Nanobody mutations against dynein light chain Tctex-type 1

The target is dynein light chain Tctex-type 1: MDENLNSIVSEETTFPVDDVSKIIKSAVEEVIERNTYQHSKVKQWSDKIVEQVLNHLKDLNKSFKYITTCVIMQKNGAGFHTASSCFWDPATDGSCTVRWENKSMYCIISVFGLAI

The starting nanobody, numbered sequentially along its chain, is: QVQLQESGGGLVQAGGSLRLSCAASGRISSNYAMGWFRQAPGTEREFVAAIRKKIDLAYYADSVKGRFTISIDKAKNTVYLQMNSLKPEDTAVYYCAAGEHLRLPGSELYWGQGTQVTVSS

Here is the predicted structure of the unmutated complex.
């Protein structure tokens, strides 16, 4: 009984961190490629990244609602910090943040998943 | 233009195994997922399994998790579905599919012709 409940929670309703991480990394790599930071392009890039991540997450067909954020920041010596906190179910809900960078920019993508 | 060719279907006893193959010809985007759907008589076509070629991310319908394994040979652009512990409920025509999003409504998909899998009790 206890093993069945734990198995159900861990197998079927657990946030798929590793899969989400792969999806995020692939989306950033595909959209940014080897580009240098361009202020005129970052809206396009961030929109594409978020759209691709969300579509791939839907393709997994897990019972989750997802929130995806994308921050693109030029490397110019300025400091940057973000924080988030969620009141949620720690047994099923989760998040994944990927911090990606190249020579000219940082790209920080977070996905939050709430089981439903 | 992409063409998909399934093979490996057939008749098998319950508890048995089969391996399906789907070979893709033509240019397939690295972003595509490839996978299988199935349709039994009188039912809607349902998702079975898929793999994203670029990142080797495999995902499955709940009904086949733990029994079916999807894999890809990237050099041959061929996807395999290893079906173990087959049940009569798995009897269906299995269709190979390819596209950017297999389960997103409105997505443009390429389809194979289908291969029959029959699991006898």
């Amino acid at each position: 009984m206890d093993e069945n409940l734990n198995s159900i929670v861990s197998e079927e309703t657990t946030f798929p961190v590793d899969d989400v991480s792969k999806i995020i990394k692939s989306a950033v790599e595909e959209v940014i490629e080897r580009n240098t930071y361009q202020h005129s392009k970052v809206k396009q890039w961030s929109d594409k990244i978020v759209e691709q991540v969300l579509n791939h997450l839907k393709d997994l067909n897990k019972s989750f609602k997802y929130i995806t954020t994308c921050v693109i920041m030029q490397k110019n010596g300025a400091g940057f910090h973000t924080a988030s906190s969620c009141f949620w179910d720690p047994a099923t809900d989760g998040s994944c943040t990927v911090r990606w960078e190249n020579k000219s920019m940082y790209c920080i993508i977070s996905v939050f998943g709430l089981a439903i | 233009q992409v063409q998909l060719q399934e093979s490996g279907g057939g008749l098998v006893q319950a508890g048995g195994s089969l391996r399906l193959s789907c070979a893709a010809s033509g240019r397939i985007s690295s972003n595509y997922a490839m996978g299988w759907f199935r349709q039994a008589p009188g039912t809607e076509r349902e998702f079975v399994a898929a793999i994203r070629k670029k990142i080797d991310l495999a995902y499955y319908a709940d009904s086949v998790k733990g029994r079916f394994t999807i894999s890809i040979d990237k050099a041959k652009n061929t996807v395999y579905l290893q079906m173990n512990s087959l049940k009569p409920e798995d009897t269906a025509v299995y269709y190979c599919a390819a596209g950017e999003h297999l389960r997103l409504p409105g997505s443009e998909l390429y389809w194979g012709q289908g291969t029959q899998v029959t699991v006898s009790s």

All structures and binding changes below are computational predictions, and none has been observed in an experiment.

Design 1 puts N31H and Y59K into the starting nanobody, the initial template, and is computed to be strongly unfavorable. In the template, N31 in CDR1 hydrogen-bonds to target E30, while Y59 in CDR2 hydrogen-bonds to target D59 and lies against D59 and L60. The mutant cannot be placed reliably on the target, and this pair alone cannot show which mutation is responsible. Neither is kept.

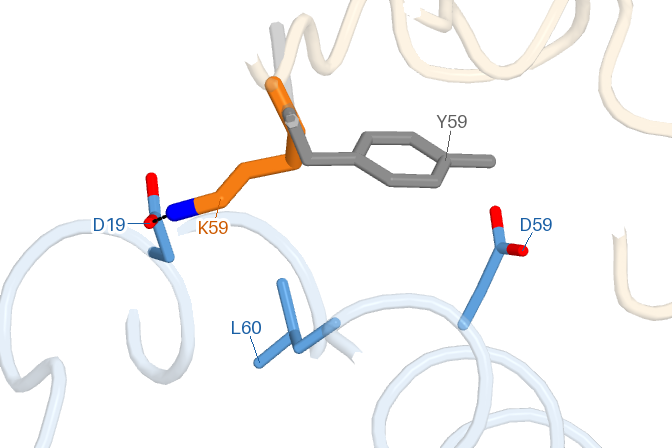
Y59K, with the old side chain in gray, the new one in orange, and target D19, D59 and L60 in blue. Here and below, any dashes link polar atoms that lie close in one sampled model; the description keeps to bonds found in a majority of the models.

Design 2, L57A, is also computed to be highly unfavorable and is dropped. The CDR2 leucine rests against D19, K22 and I23 on a target helix. Alanine leaves only a methyl group to cover that patch, which may be why no dependable binding geometry emerges.

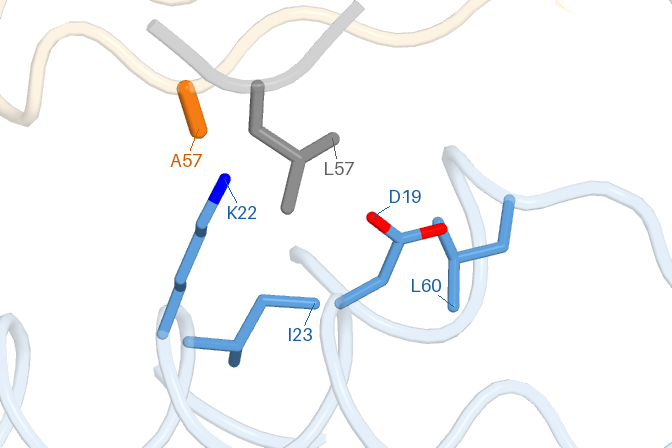
L57A beside target D19, K22, I23 and L60.

In design 3, Y59R is computed to be very unfavorable, so tyrosine stays. Arginine could in principle pair with target D59, but the mutant's position on the target is uncertain. With both lysine and arginine appearing in poor designs, a positive charge seems no substitute for a ring against target L60 and a hydrogen bond to D59.

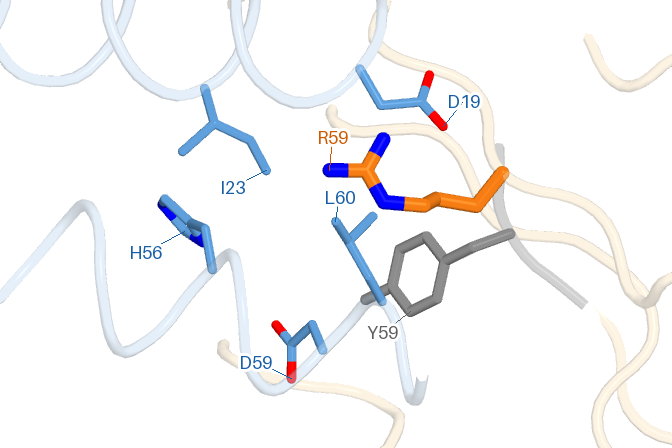
Y59R with target D19, I23, H56, D59 and L60.

Design 4 carries K54S in CDR2, computed to be strongly unfavorable and discarded. The lysine only grazes target S26 and E30, yet the serine variant yields no trustworthy complex. Lost long-range attraction to E30 is possible, but such slight contacts do not explain so large an effect.

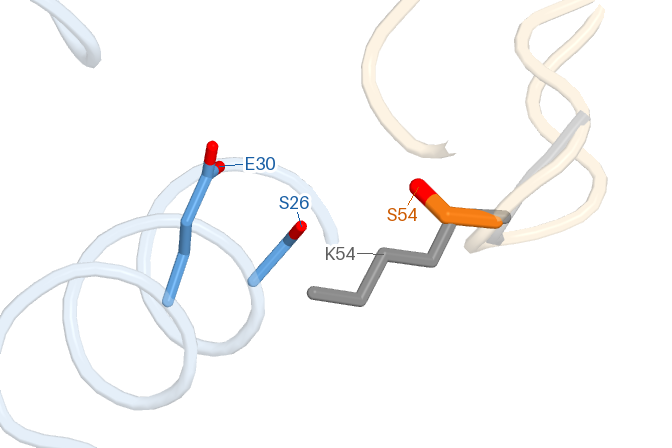
K54S, superimposed on the template's pose, near target S26 and E30.

R52K, in design 5, is computed to be favorable and enters the template. Like the arginine, this CDR2 lysine hydrogen-bonds to target H56, lies against it and forms a salt bridge with target D59. Both the lysine and binder H101 now also pack against D59. The slimmer charged group may let the two surfaces fit more closely.

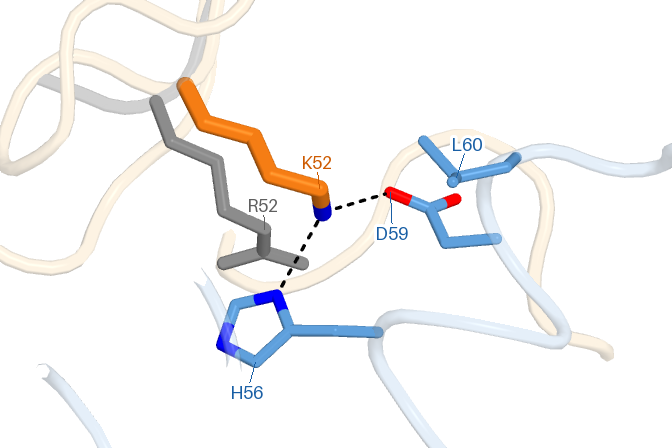
R52K next to target H56, D59 and L60.

Design 6 adds R103Q in CDR3 and is computed to be favorable, becoming the new template. Glutamine keeps the hydrogen bond from its own backbone to target D59 and the packing against target D59 and N61. It adds hydrogen bonds to the D59 backbone and to N61. A short amide that both donates and accepts appears well suited to this junction of helix and loop.

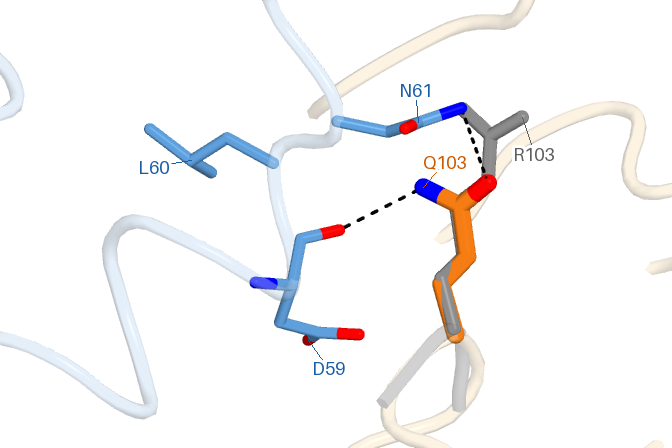
R103Q alongside target D59, L60 and N61.

Design 7 combines Y59M with the reversion Q103R, a pair computed to be highly unfavorable and not retained. Methionine still touches target L60 but loses tyrosine's hydrogen bond and packing with target D59. Arginine trades the bonds to target N61 and the D59 backbone for one to the L60 backbone. Elsewhere, binder I55 shifts from target I23 to S26, and the backbone of binder L104 gains a bond to D59. Either mutation could account for the decline.

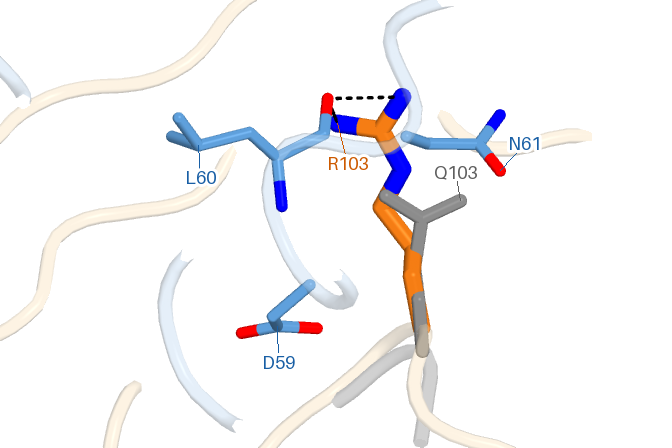
Q103R with target D59, L60 and N61.

For design 8, L104H is computed to be very unfavorable, and the template stands. The CDR3 leucine lies against target N55 and K58, whereas the histidine variant has no reliable placement. A polar ring is probably a poor match for the aliphatic parts of those side chains.

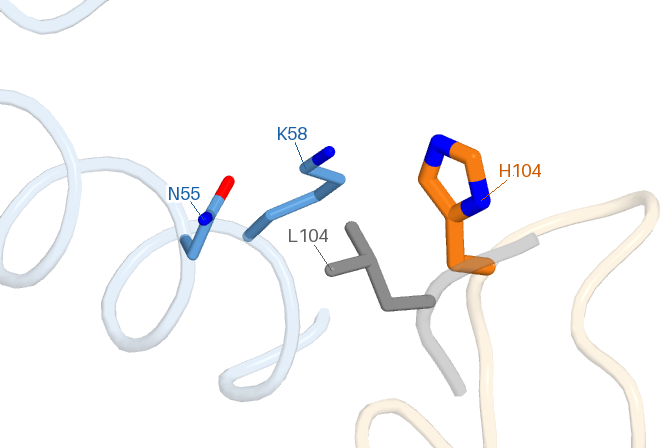
L104H near target N55 and K58.

Design 9, with I55F and L57F, is computed to be strongly unfavorable and is set aside. In the template both CDR2 residues touch target I23, and L57 also meets target D19. Two rigid rings may be too bulky against this helix, though the modelled complex is too uncertain to show that or to separate the mutations.

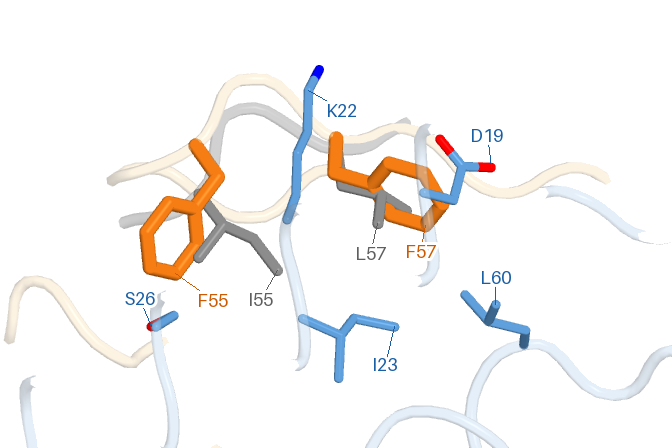
I55F and L57F, overlaid on the template's pose, with target D19, K22, I23, S26 and L60.

Design 10 tests N31H alone, which is computed to be about neutral. Histidine preserves the hydrogen bond to target E30 and adds packing against it, without evident benefit, so asparagine stays. Although the template has changed since design 1, this points to Y59K as the likelier cause of that loss.

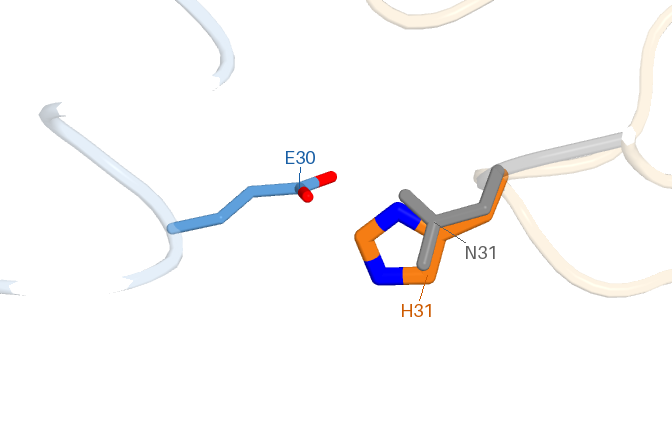
N31H beside target E30.

L57M, in design 11, is computed to be highly unfavorable and is rejected. Leucine's contacts with target D19 and I23 give way to an ill-defined binding arrangement. Methionine is also hydrophobic and similar in size, so the site seems to depend on leucine's branched shape.

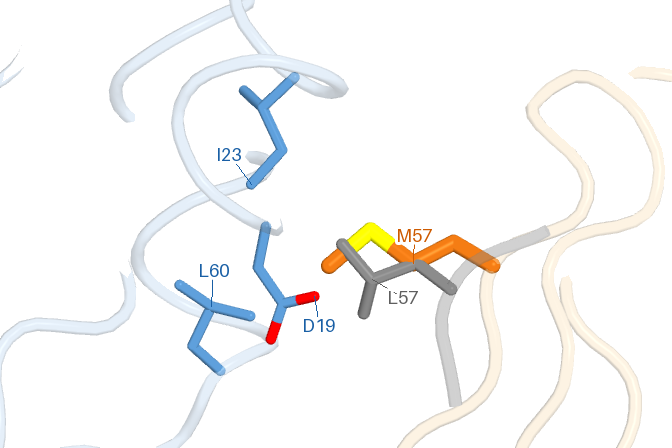
L57M with target D19, I23 and L60.

Design 12 introduces H101Y and L102F in CDR3. The combination is computed to be favorable, and both join the template. Tyrosine covers target N55, H56 and D59 as histidine did, and residue 102 still bonds to D59 through its backbone. Larger aromatic groups might fill the interface better or steady the loop, but the unchanged contacts neither explain the gain nor assign it to one mutation.

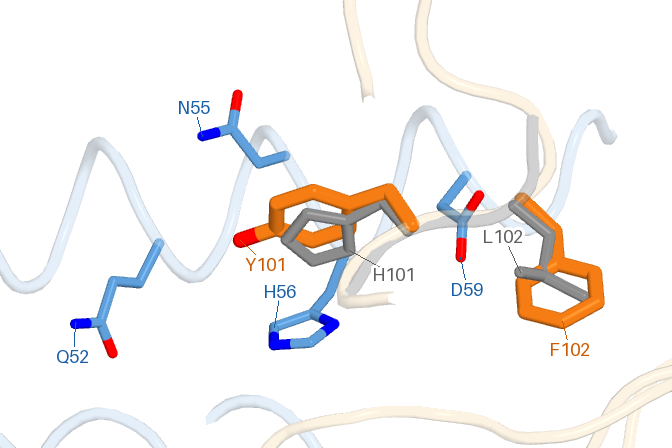
H101Y and L102F with target Q52, N55, H56 and D59.

Restoring two arginines with K52R and Q103R, design 13 is computed to be very unfavorable, and neither is kept. Binder R52 retains the salt bridge to target D59 and packing against H56 but lacks the H56 hydrogen bond. Binder R103 again bonds to the target L60 backbone in place of N61 and the D59 backbone. This agrees with designs 5 and 6, without showing each reversion's share.

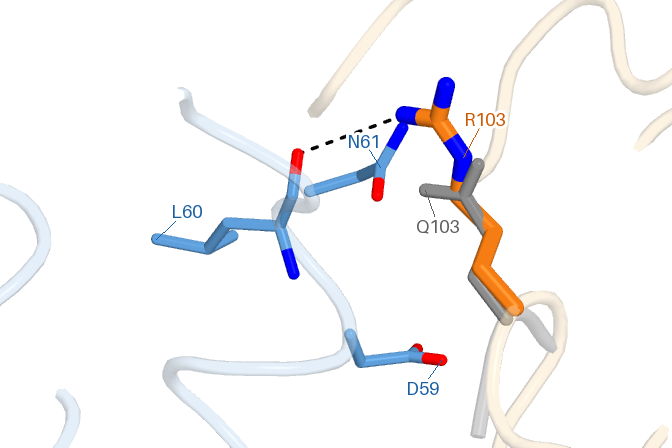
Q103R next to target D59, L60 and N61.

In design 14, Q103H is computed to be essentially neutral, leaving the template as it is. Histidine reproduces glutamine's contacts except the hydrogen bond to target N61, which therefore looks dispensable. The bond to the target D59 backbone, made by both residues but not by arginine, may matter more.

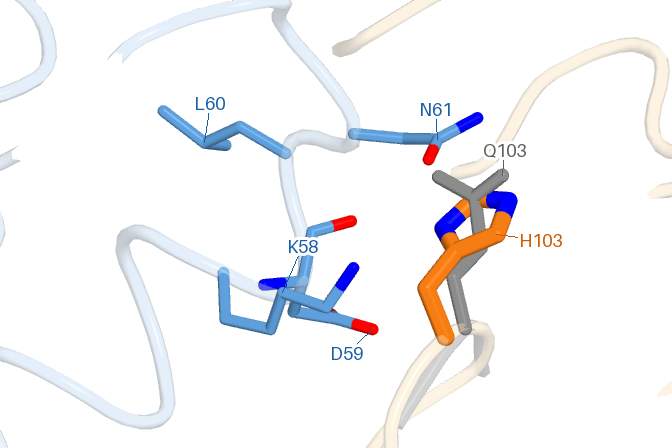
Q103H among target K58, D59, L60 and N61.

Design 15 isolates L57F and is computed to be strongly unfavorable, so leucine remains. The ring keeps contact with target D19 but meets L60 instead of I23. Together with the alanine and methionine results, this suggests that leucine's particular fit against I23 is important. The effect of I55F alone is still unknown.

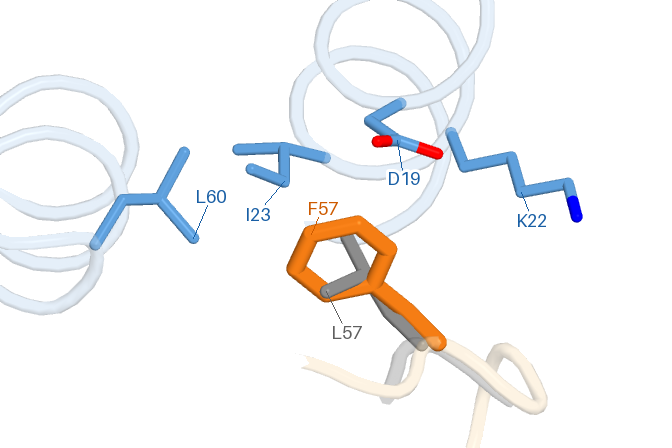
L57F beside target D19, K22, I23 and L60.

Design 16 repeats N31H on the current template, and it is again computed to be about neutral. Here asparagine only brushes target E30, while histidine hydrogen-bonds to it and rests against it. That contact apparently contributes little, and the mutation is not adopted.

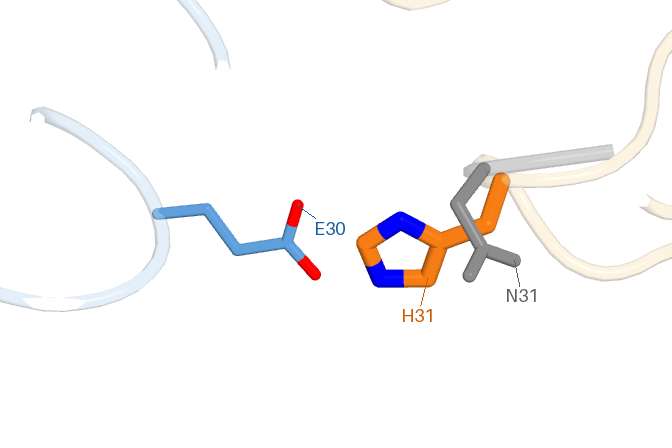
N31H with target E30.

The best overall is design 12, which carries R52K, H101Y, L102F and R103Q. Its modelled interface is confident, and its binding is computed to be far more favorable than that of the starting nanobody. Its sequence is: QVQLQESGGGLVQAGGSLRLSCAASGRISSNYAMGWFRQAPGTEREFVAAIKKKIDLAYYADSVKGRFTISIDKAKNTVYLQMNSLKPEDTAVYYCAAGEYFQLPGSELYWGQGTQVTVSS

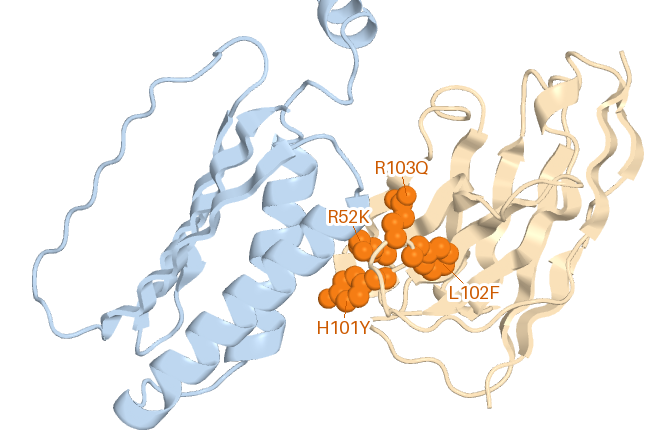
The whole final complex, with the target in pale blue, the binder in pale orange and side chains that differ from the start as orange spheres.

The predictions favor a binder that surrounds target D59 from both CDR2 and CDR3. In CDR2, they prefer lysine to arginine at 52, pairing with D59 and bonding to target H56, and tyrosine at 59, bonding to D59 while covering target L60. In CDR3, the backbones of 102 and 103 bond to D59, and glutamine or histidine at 103 also reaches its backbone. Tyrosine at 101 and phenylalanine at 102 are favored as a pair.

Around that center, the predictions favor leucine at binder position 57, against target D19 and I23, and at 104, against target N55 and K58. They also favor keeping binder K54 despite its sparse contacts, while position 31 accepts asparagine or histidine. They argue against shrinking, enlarging or unbranching binder L57, and against a positive charge at 59, serine at 54, arginine at 103 or histidine at 104.